An antibody Fv against a bacterial transcriptional repressor

The target was a bacterial transcriptional repressor, with this sequence: MKRGNSSHDAETAELLRRVGLRLTGSRRYVLEALLQSGHPLSHQELLGRRDSLRFDRVTIYRALLALKRKGLVHDVKGTDGIRRFGAHPTDLPHCPGNHAHFLCRRCGRMFCLTESPLPWVEVPAGTTVEGKQMVVYGLCPQCARREND

The starting design was an antibody Fv: VH: EVQLQESGPSLVKPSQTLSLTCSVTGDSILLVYQSWIRKFPGNKLEYMGYIFGYVQTYYHPSLKSRISITRDTSKNQHYLQLSSVTTEDTATYYCANNGLKYWGEGTLVTVSA VL: DIVLTQSPATLSVTPGDSVSLSCRASQSIDNYLHWYQQKSHESPRLLIKYATERLSGIPSRFSGSGSGTDFTLSINSVETEDFGMYFCQQSNSLPLTFGGGTKLEIK

Predicted structure:
């Protein structure tokens, strides 16, 4: 089984060190999985990935929490009530708040709609806005084909 | 300290593809947006788009049909390709990251016959 | 797209003067407004982030204020190295957009 590219491992290790997290296999695994996915993953999806073999559910969840506590990972709650986790930019406070996400109600996968900017929303005078999120839900193309069959 | 440098041709003919490379040194760029911006004659700045992580991209809607931003997974480099260029694409092209805190030196690209 | 309108287009001043540069957004952008300086033949330099937060190494004569739609960059006692272009940029919504710039020039 091929391990990650050595340049990817070095970048991940440096990032963890900079935020004061001890380098562990589970933290590397979670962060790399989220980066390779390119979209938010649930705790269950992280457990279902092939390379999760050495880590139990609690270890993966604690890695997610440690990464989230240090601002490397954020969560998006789907309309199904399930949290999904994505890599968080270290300098920008509003990712993924600048784009919509799509949730497939059949397969439960969530995708970033990075080319769909969030609409402007007028708020009452004096309001402090701390974030915006938009989740679009329905059937992904694959699940839509299955229901039409 | 993060340093960025653009490289690529300074002259491109109309209808060709403009290809630029941004090389980043100094620090990890894994969880920051890697952006391209251009400055037209007359001092107008236009944000072109970004890549985040390995695969997540955003493109300005006016460029969406012609732009590609990609990354070499084995290098600290990301690339801009802009197809079907015209003289209106003549500009100084910058790469930037970290919320547009760090900028490259810029490279002037002229599109002419 | 969020339009940022900067005024005035040009400020002609003598070193030692204090100035204010205006940036108005076409809709509320909260505090997601940033200020840049660009001198001839140089890359943009970030001065102020999130409307009011001066970056490390930026002289204290630069300050930012405002929120929502109206923002101001103030320069107390302009020095000769301050002449050049000033841009505002919003990060509330994609695409990121820049103002048209204010040229600060010697009278």
């Amino acid at each position: 089984m091929k391990r990650g590219n050595s340049s990817h491992d070095a970048e991940t290790a440096e990032l963890l060190r900079r935020v004061g997290l001890r380098l562990t296999g589970s933290r590397r695994y979670v962060l790399e999985a989220l980066l390779q996915s390119g979209h938010p993953l649930s705790h269950q999806e992280l457990l279902g990935r092939r390379d999760s073999l050495r880590f139990d559910r609690v270890t993966i969840y604690r890695a997610l929490l440690a990464l989230k506590r240090k601002g490397l990972v954020h969560d998006v709650k789907g309309t199904d009530g399930i949290r999904r986790f994505g890599a968080h930019p270290t300098d920008l406070p509003h990712c993924p708040g600048n784009h919509a996400h799509f949730l497939c109600r059949r397969c439960g996968r969530m995708f970033c709609l990075t080319e769909s900017p969030l609409p402007w929303v007028e708020v009452p005078a004096g309001t402090t806005v701390e974030g915006k999120q938009m989740v679009v839900y329905g059937l992904c193309p694959q699940c839509a084909r299955r229901e039409n069959d | 300290e993060v340093q960025l440098q653009e490289s690529g041709p300074s002259l491109v003919k109309p209808s060709q593809t403009l290809s630029l490379t941004c090389s980043v040194t100094g620090d990890s760029i894994l969880l920051v947006y890697q952006s391209w911006i251009r400055k037209f004659p007359g001092n107008k700045l236009e944000y072109m788009g970004y890549i985040f992580g390995y695969v997540q991209t955003y493109y300005h809607p006016s460029l969406k049909s012609r732009i590609s931003i990609t990354r070499d997974t084995s290098k600290n480099q990301h690339y801009l390709q802009l197809s079907s260029v015209t003289t209106e694409d003549t500009a100084t092209y910058y790469c930037a990251n970290n919320g547009l805190k760090y900028w490259g030196e810029g490279t002037l690209v002229t599109v002419s016959a | 797209d969020i339009v940022l309108t900067q005024s005035p287009a040009t400020l002609s001043v003598t070193p030692g003067d204090s100035v204010s540069l205006s940036c108005r957004a076409s809709q509320s952008i909260d505090n997601y407004l940033h200020w840049y300086q660009q001198k001839s033949h140089e890359s943009p330099r970030l001065l102020i982030k999130y409307a009011t937060e001066r970056l490390s190494g930026i002289p204290s004569r630069f300050s930012g204020s405002g929120s929502g739609t109206d923002f101001t960059l103030s320069i107390n006692s302009v020095e000769t190295e301050d002449f050049g272009m000033y841009f505002c940029q919003q990060s509330n919504s994609l695409p990121l957009t820049f103002g048209g710039g204010t040229k600060l020039e010697i009278k």

Residues are numbered sequentially along each chain, not by an antibody convention. All structures and binding outcomes came from computation, and none was measured.

The starting design sat mostly on its heavy chain. Heavy-chain L30, L31 and Y54 lay against a helical face that included target E11, L15 and L35, while heavy-chain Y33, F52, N98 and G99 met the stretch from target A87 to C95. Heavy-chain R71 and K64, both in the framework, formed salt bridges with target E11 and E115 respectively. The light chain touched target P93 and W120. This design was the first baseline, meaning the best design so far, from which each candidate was made and against which it was judged.

1. Heavy-chain F52H/G99Q altered a CDR-H2 ring that rested on target A87 and P89, and a CDR-H3 glycine whose backbone hydrogen-bonded to target D91. Were the binder to take on both swaps, the predicted result would be a large loss of binding. The candidate could not be placed reliably. Histidine may have been too polar for that patch, or glutamine too bulky for the glycine's place.

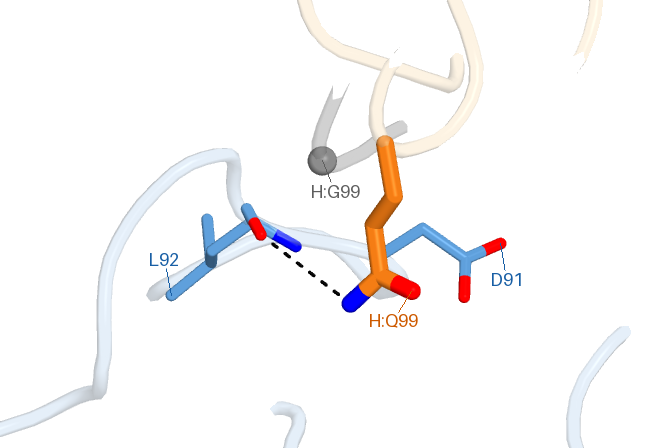
Heavy-chain G99Q beside target D91 and L92, with the old side chain gray, the new one orange and target residues blue. The close-ups each come from a single predicted structure, whose polar contacts are dashed; the discussion ignores those that don't recur across predictions.

2. Heavy-chain Y33P/Y50F/G99W replaced a CDR-H1 tyrosine lying against target P89, L92 and C95, a CDR-H2 tyrosine grazing target T114, and the glycine bonded to target D91. When binding to the target was modelled, this variant bound far less strongly than the baseline. Its position was uncertain. Proline removes both a broad ring and a backbone NH, and tryptophan demands room, so either could have been disruptive.

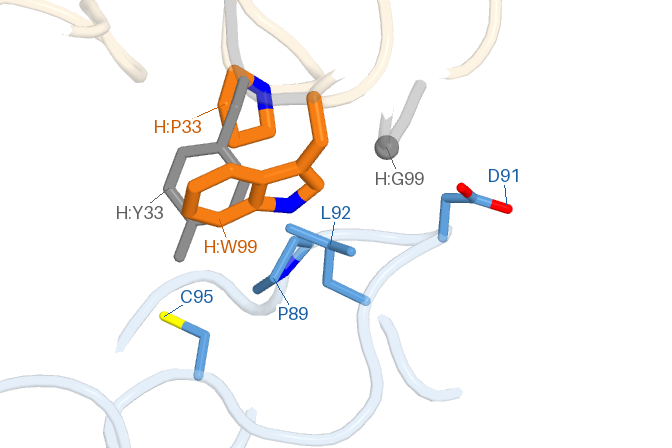
Heavy-chain G99W and Y33P, overlaid on the baseline's pose, with target P89, D91, L92 and C95.

3. Heavy-chain I29M came with light-chain S93T. The isoleucine, in CDR-H1, brushed target E11, and the serine, in CDR-L3, had no lasting contact. The pair was expected to raise affinity for the target. The methionine's backbone hydrogen-bonded to target E11 and the threonine just reached target P117, although heavy-chain T73 lost its backbone bond to target H8. A subtle reseating of CDR-H1 may have helped, but neither swap was isolated. This candidate became the baseline.

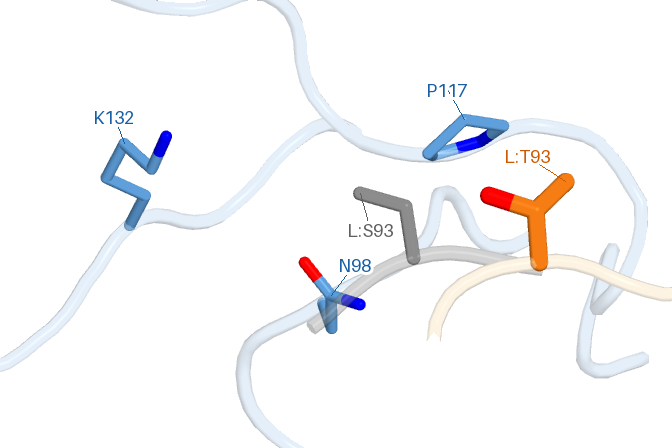
Light-chain S93T with target N98, P117 and K132.

4. Heavy-chain S28R/L30W/L31A reworked CDR-H1. The serine touched target E11, heavy-chain L30 touched target E11 and L35, and heavy-chain L31 nestled among target L15, L72 and T90, its backbone bonded to that threonine. Carrying these swaps, the binder formed a much weaker predicted interaction than the baseline. No dependable arrangement emerged. Two enlarged side chains and one shortened one plausibly spoiled a close fit.

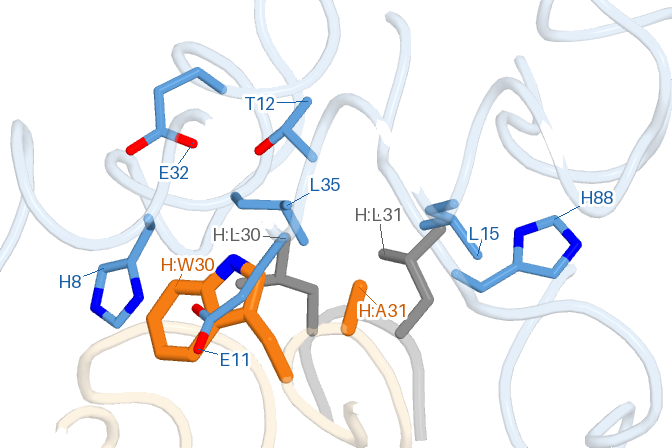
Heavy-chain L31A and L30W near target E11, L15, L35 and H88.

5. Heavy-chain V32T changed a CDR-H1 valine lying against target D91. With this swap, the computed result was essentially no change in binding. Threonine, which has nearly valine's shape, kept the contact, and its hydroxyl found no hydrogen bond to the target. Added contacts elsewhere, including heavy-chain L30 with target L15, brought no evident benefit. The swap was not kept.

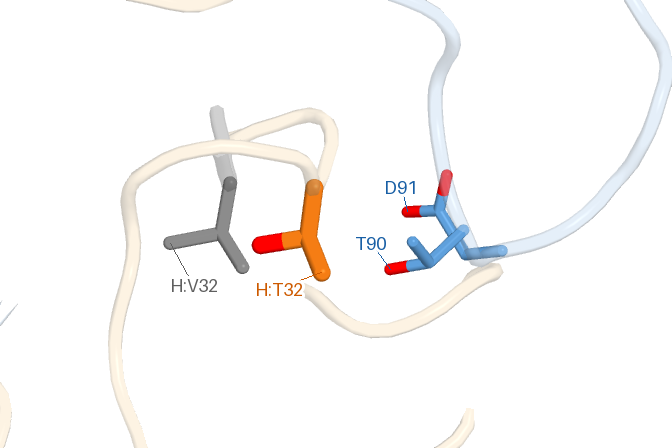
Heavy-chain V32T beside target T90 and D91.

6. Heavy-chain V32T, at the same contact with target D91, was paired with light-chain D30E, where the CDR-L1 aspartate had no stable partner. The variant was predicted to bind about as strongly as the baseline. The longer glutamate reached target W120, but a charged side chain against an aromatic ring probably offered little. The baseline stood.

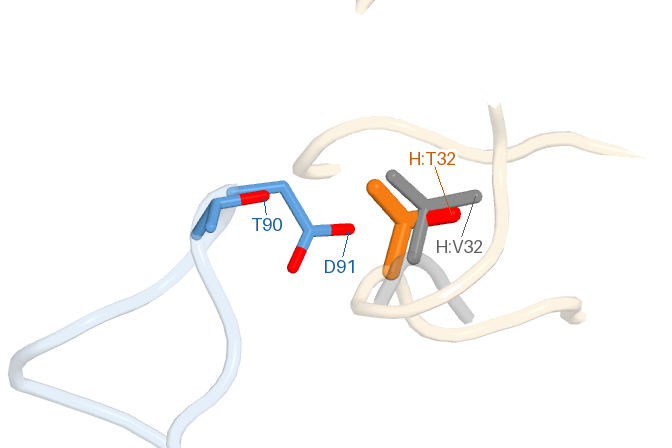
Heavy-chain V32T in this candidate, with target T90 and D91.

7. Light-chain T52S trimmed a methyl group from a CDR-L2 residue that made no sustained contact. The swap was expected to leave affinity for the target about intact. Serine also stayed clear of the target, which likely explained the indifference, despite small rearrangements elsewhere. It was not carried forward.

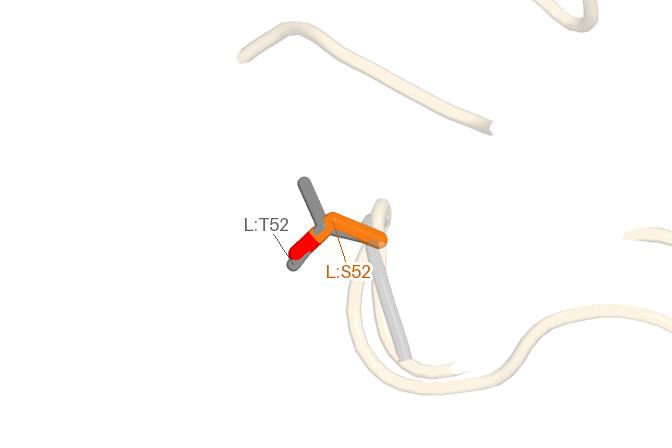
Light-chain T52S, with the old binder overlaid on the new pose and no target residue near enough to draw.

8. Heavy-chain L30Y/F52L came with light-chain S91Y. The leucine had met target E11 and L35, the phenylalanine target A87 and P89, and the CDR-L3 serine only the edges of target L92 and H94. Carrying all three, the binder made a far weaker modelled interaction than the baseline. Its placement was unreliable. As in candidate 4, an aromatic ring at heavy-chain position 30 may have crowded the helices, though the other swaps could equally have been responsible.

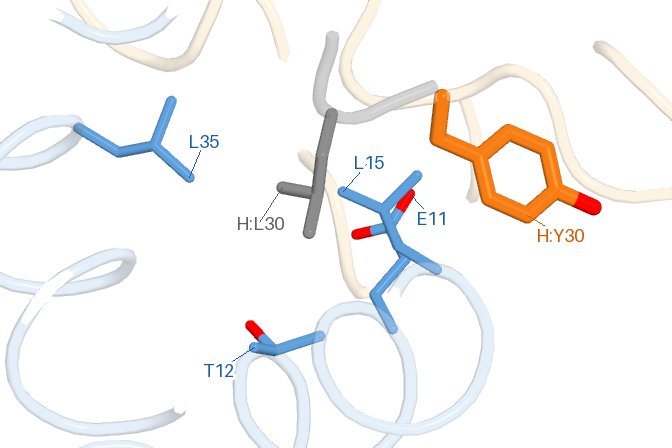
Heavy-chain L30Y, overlaid on the baseline's pose, with target E11, T12, L15 and L35.

9. Heavy-chain N97K and light-chain S91T/T93K changed light contacts in the two CDR3 loops: the asparagine with target D91, the serine with target L92 and H94, and the threonine with target P117. Were the binder to adopt them, a loss of binding would be expected. Neither lysine found a lasting partner, and the new threonine only skimmed target P93 and H94. Unpaired charges may have carried a cost, but the contacts gave no firm explanation.

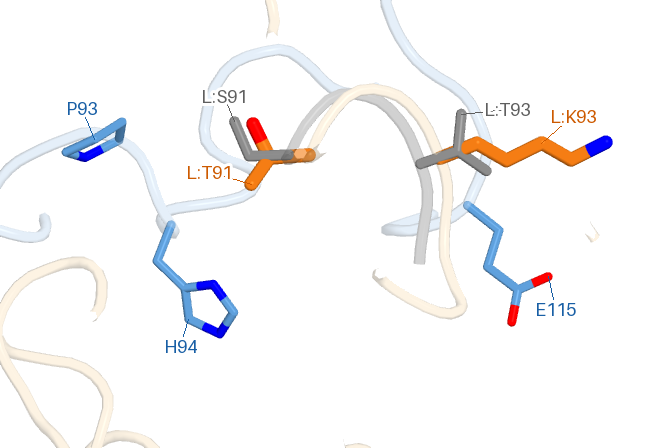
Light-chain S91T and T93K with target P93, H94 and E115, the old binder overlaid on the new pose.

10. Heavy-chain V32T, beside target D91, was joined by light-chain N31K/N92G. The first asparagine, in CDR-L1, had no regular contact, and the second, in CDR-L3, grazed target H94 and N98. In the prediction, this variant bound more strongly than the baseline. The threonine stayed against target D91, the lysine remained unengaged and the glycine brushed target H94, while heavy-chain Q56 gained a hydrogen bond to the backbone of target G38. Since heavy-chain V32T alone had been neutral, the light-chain swaps probably contributed, perhaps by letting CDR-L3 settle differently. All three entered the baseline.

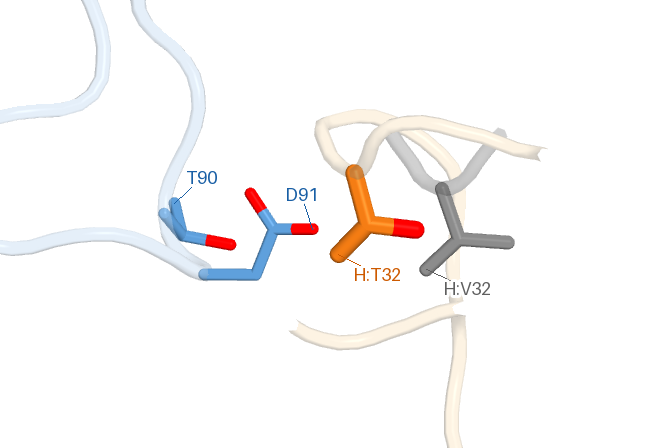
Heavy-chain V32T with target T90 and D91.

11. Heavy-chain S28G/L31I/Y58W replaced the serine touching target E11, L15 and R18, the leucine seated among target L15, L72 and T90, and a CDR-H2 tyrosine skimming target T114. Together they were expected to lower affinity sharply. The model gave no trustworthy pose. Isoleucine branches closer to the backbone than leucine and may have fitted poorly, while glycine may have loosened CDR-H1.

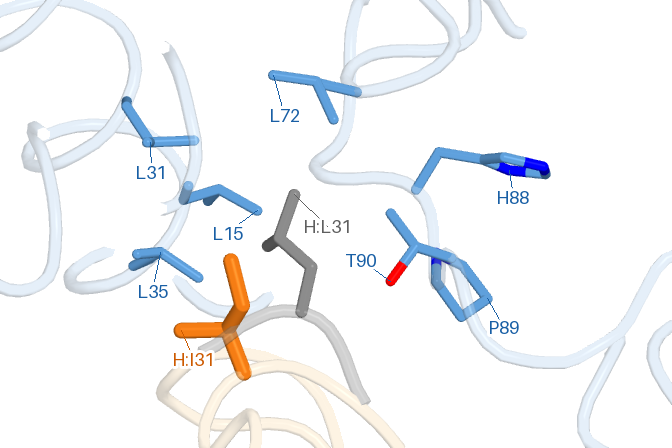
Heavy-chain L31I, overlaid on the baseline's pose, among target L15, L35, L72 and T90.

12. Heavy-chain L30P/Y33Q removed the leucine against target E11, L15 and L35, and the tyrosine that covered target P89 and bonded through its backbone to target D91. With these swaps, the computed interaction was much weaker than the baseline's. The binder shifted, and the proline met target R18 instead. Glutamine retained the tyrosine's partners, but heavy-chain L31 lost target L72 and its backbone-to-backbone bond with target T90. A distorted CDR-H1 was a likely cause.

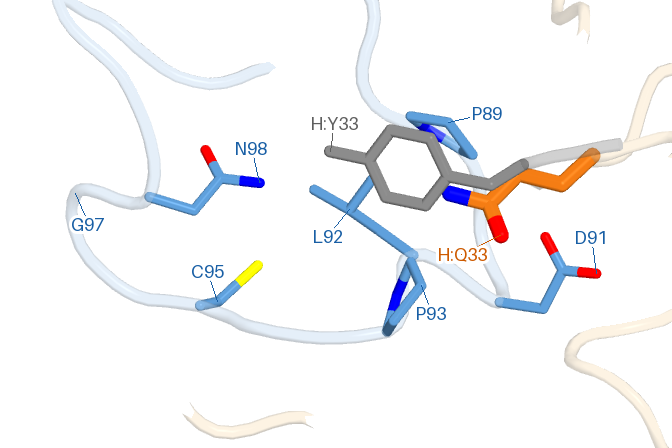
Heavy-chain Y33Q with target P89, D91, L92 and C95.

13. Heavy-chain Y33K changed the same tyrosine at target P89 and D91, alongside light-chain L96Q at a CDR-L3 position with no persistent contact. The predicted result was a loss of binding. Lysine kept the backbone bond to target D91 but left target P89, and glutamine engaged nothing on the target. Heavy-chain T57 and N98 lost backbone bonds, and a new salt bridge from light-chain K31 to target E122 did not compensate. A flexible, charged chain was probably a poor substitute for a flat ring against proline, though the swaps were not separated.

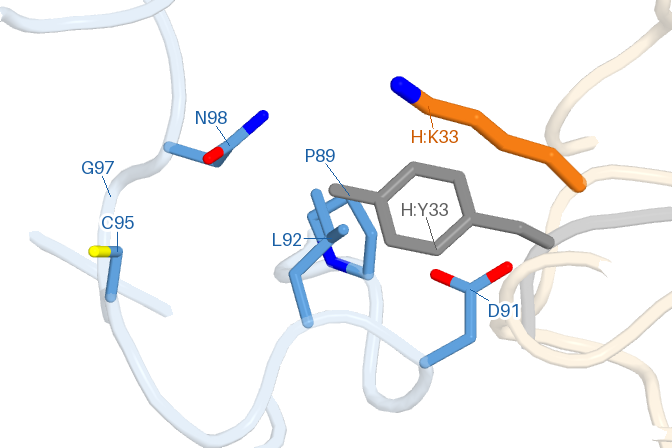
Heavy-chain Y33K with target P89, D91, L92 and C95.

14. Heavy-chain M29I/T32G came with light-chain L94Q. The methionine had just touched target E11, the threonine had rested on target D91, and the CDR-L3 leucine had grazed target P117. The variant's modelled binding fell far below the baseline's. No clear pose was found. Isoleucine had been compatible with the starting pose, so suspicion fell more on a flexible glycine within CDR-H1 or a polar group replacing leucine.

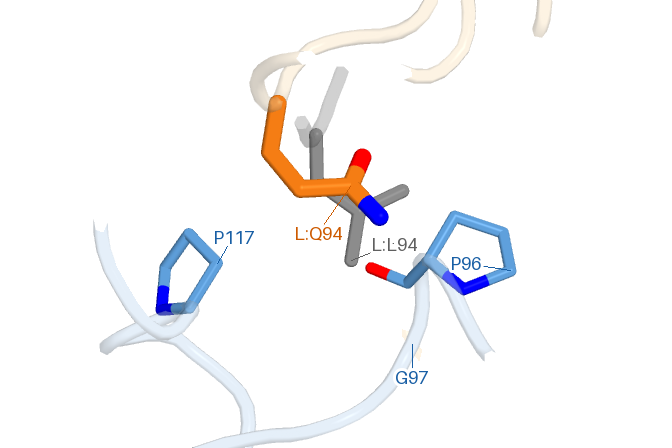
Light-chain L94Q, overlaid on the baseline's pose, with target P96, G97 and P117.

15. Heavy-chain L31S changed only the leucine held among target L15, L72 and T90. It was expected to lower affinity greatly. Serine preserved the backbone bonds to target T90 and even added a side-chain hydrogen bond there, but it no longer reached target L72, and neighboring heavy-chain L30 lost target L15. Filling this hydrophobic site evidently mattered more than an extra polar bond. The alanine and isoleucine candidates, though confounded by other swaps, were consistent with a need for leucine's size and shape.

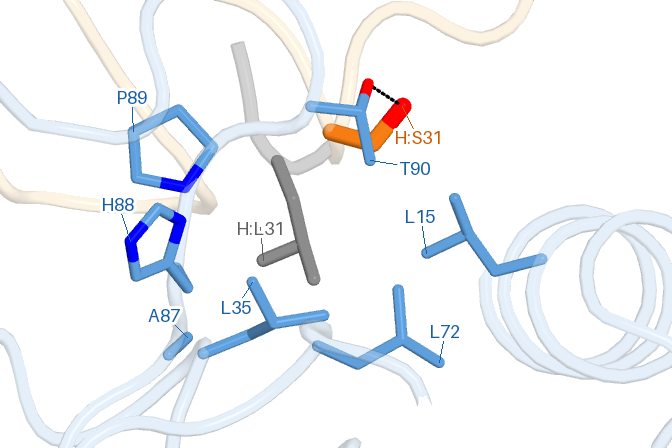
Heavy-chain L31S among target L15, L35, L72 and T90.

16. Light-chain L94F replaced the CDR-L3 leucine at the fringe of target P117. Carrying it, the binder formed a stronger predicted interaction than the baseline. The ring settled against target C95, light-chain S91 gained a backbone hydrogen bond to target H94, and light-chain S28 met target W120. The larger nonpolar surface probably bridged a gap and steadied CDR-L3 on the target loop. The swap joined the baseline.

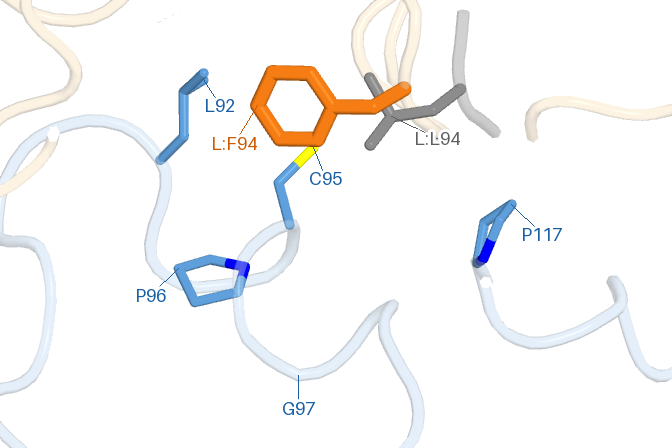
Light-chain L94F with target L92, C95, P96 and P117.

17. Heavy-chain V55I lengthened a CDR-H2 valine that lightly touched target L35 through G38. Were the binder to take it on, little or no change in binding would be expected. Isoleucine pressed more closely on target S37 and G38, but this helix end presumably offered little hydrophobic surface to bury. The baseline was retained.

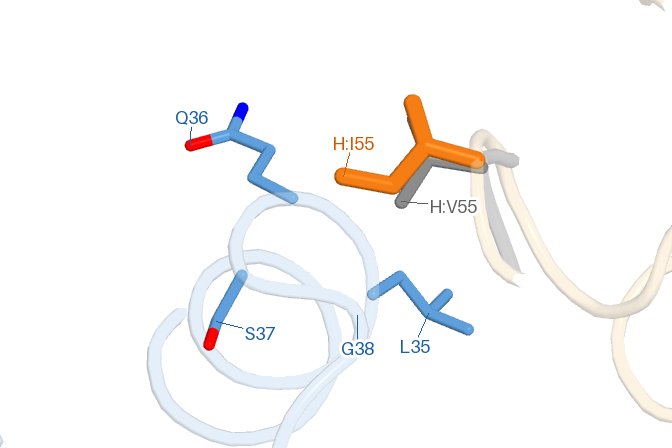
Heavy-chain V55I with target L35, Q36, S37 and G38.

The best design overall was candidate 16, carrying heavy-chain I29M/V32T and light-chain N31K/S93T/L94F together with light-chain N92G. It had a confidently modelled interface and was predicted to bind far better than the start. Its sequence was: VH: EVQLQESGPSLVKPSQTLSLTCSVTGDSMLLTYQSWIRKFPGNKLEYMGYIFGYVQTYYHPSLKSRISITRDTSKNQHYLQLSSVTTEDTATYYCANNGLKYWGEGTLVTVSA VL: DIVLTQSPATLSVTPGDSVSLSCRASQSIDKYLHWYQQKSHESPRLLIKYATERLSGIPSRFSGSGSGTDFTLSINSVETEDFGMYFCQQSGTFPLTFGGGTKLEIK

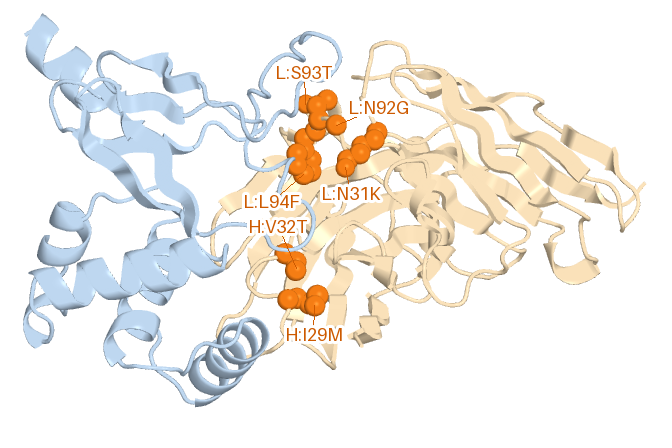
The final complex, with the target pale blue, the binder pale orange and side chains differing from the start as orange spheres.

The predictions favored a binder that gripped both the target's helical face and its H88 to N98 loop. The clearest preferences, each isolated by a single swap, were leucine at heavy-chain 31, filling the site at target L15, L72 and T90, and phenylalanine at light-chain 94, against target C95. Evidence from combined swaps also favored leucine at heavy-chain 30, aromatic rings at heavy-chain 33 and 52 around target P89, and glycine at heavy-chain 99, whose backbone bonded to target D91. Heavy-chain Y54, K64 and R71 held their contacts in the final design but were never varied.

Conservative swaps at heavy-chain 32 and 55 and light-chain 30 and 52 made little predicted difference. The predictions argued against a small polar residue at heavy-chain 31 and, less directly, against proline or glycine within CDR-H1, bulky replacements at heavy-chain 30 or 99, and lysine in place of the heavy-chain 33 ring.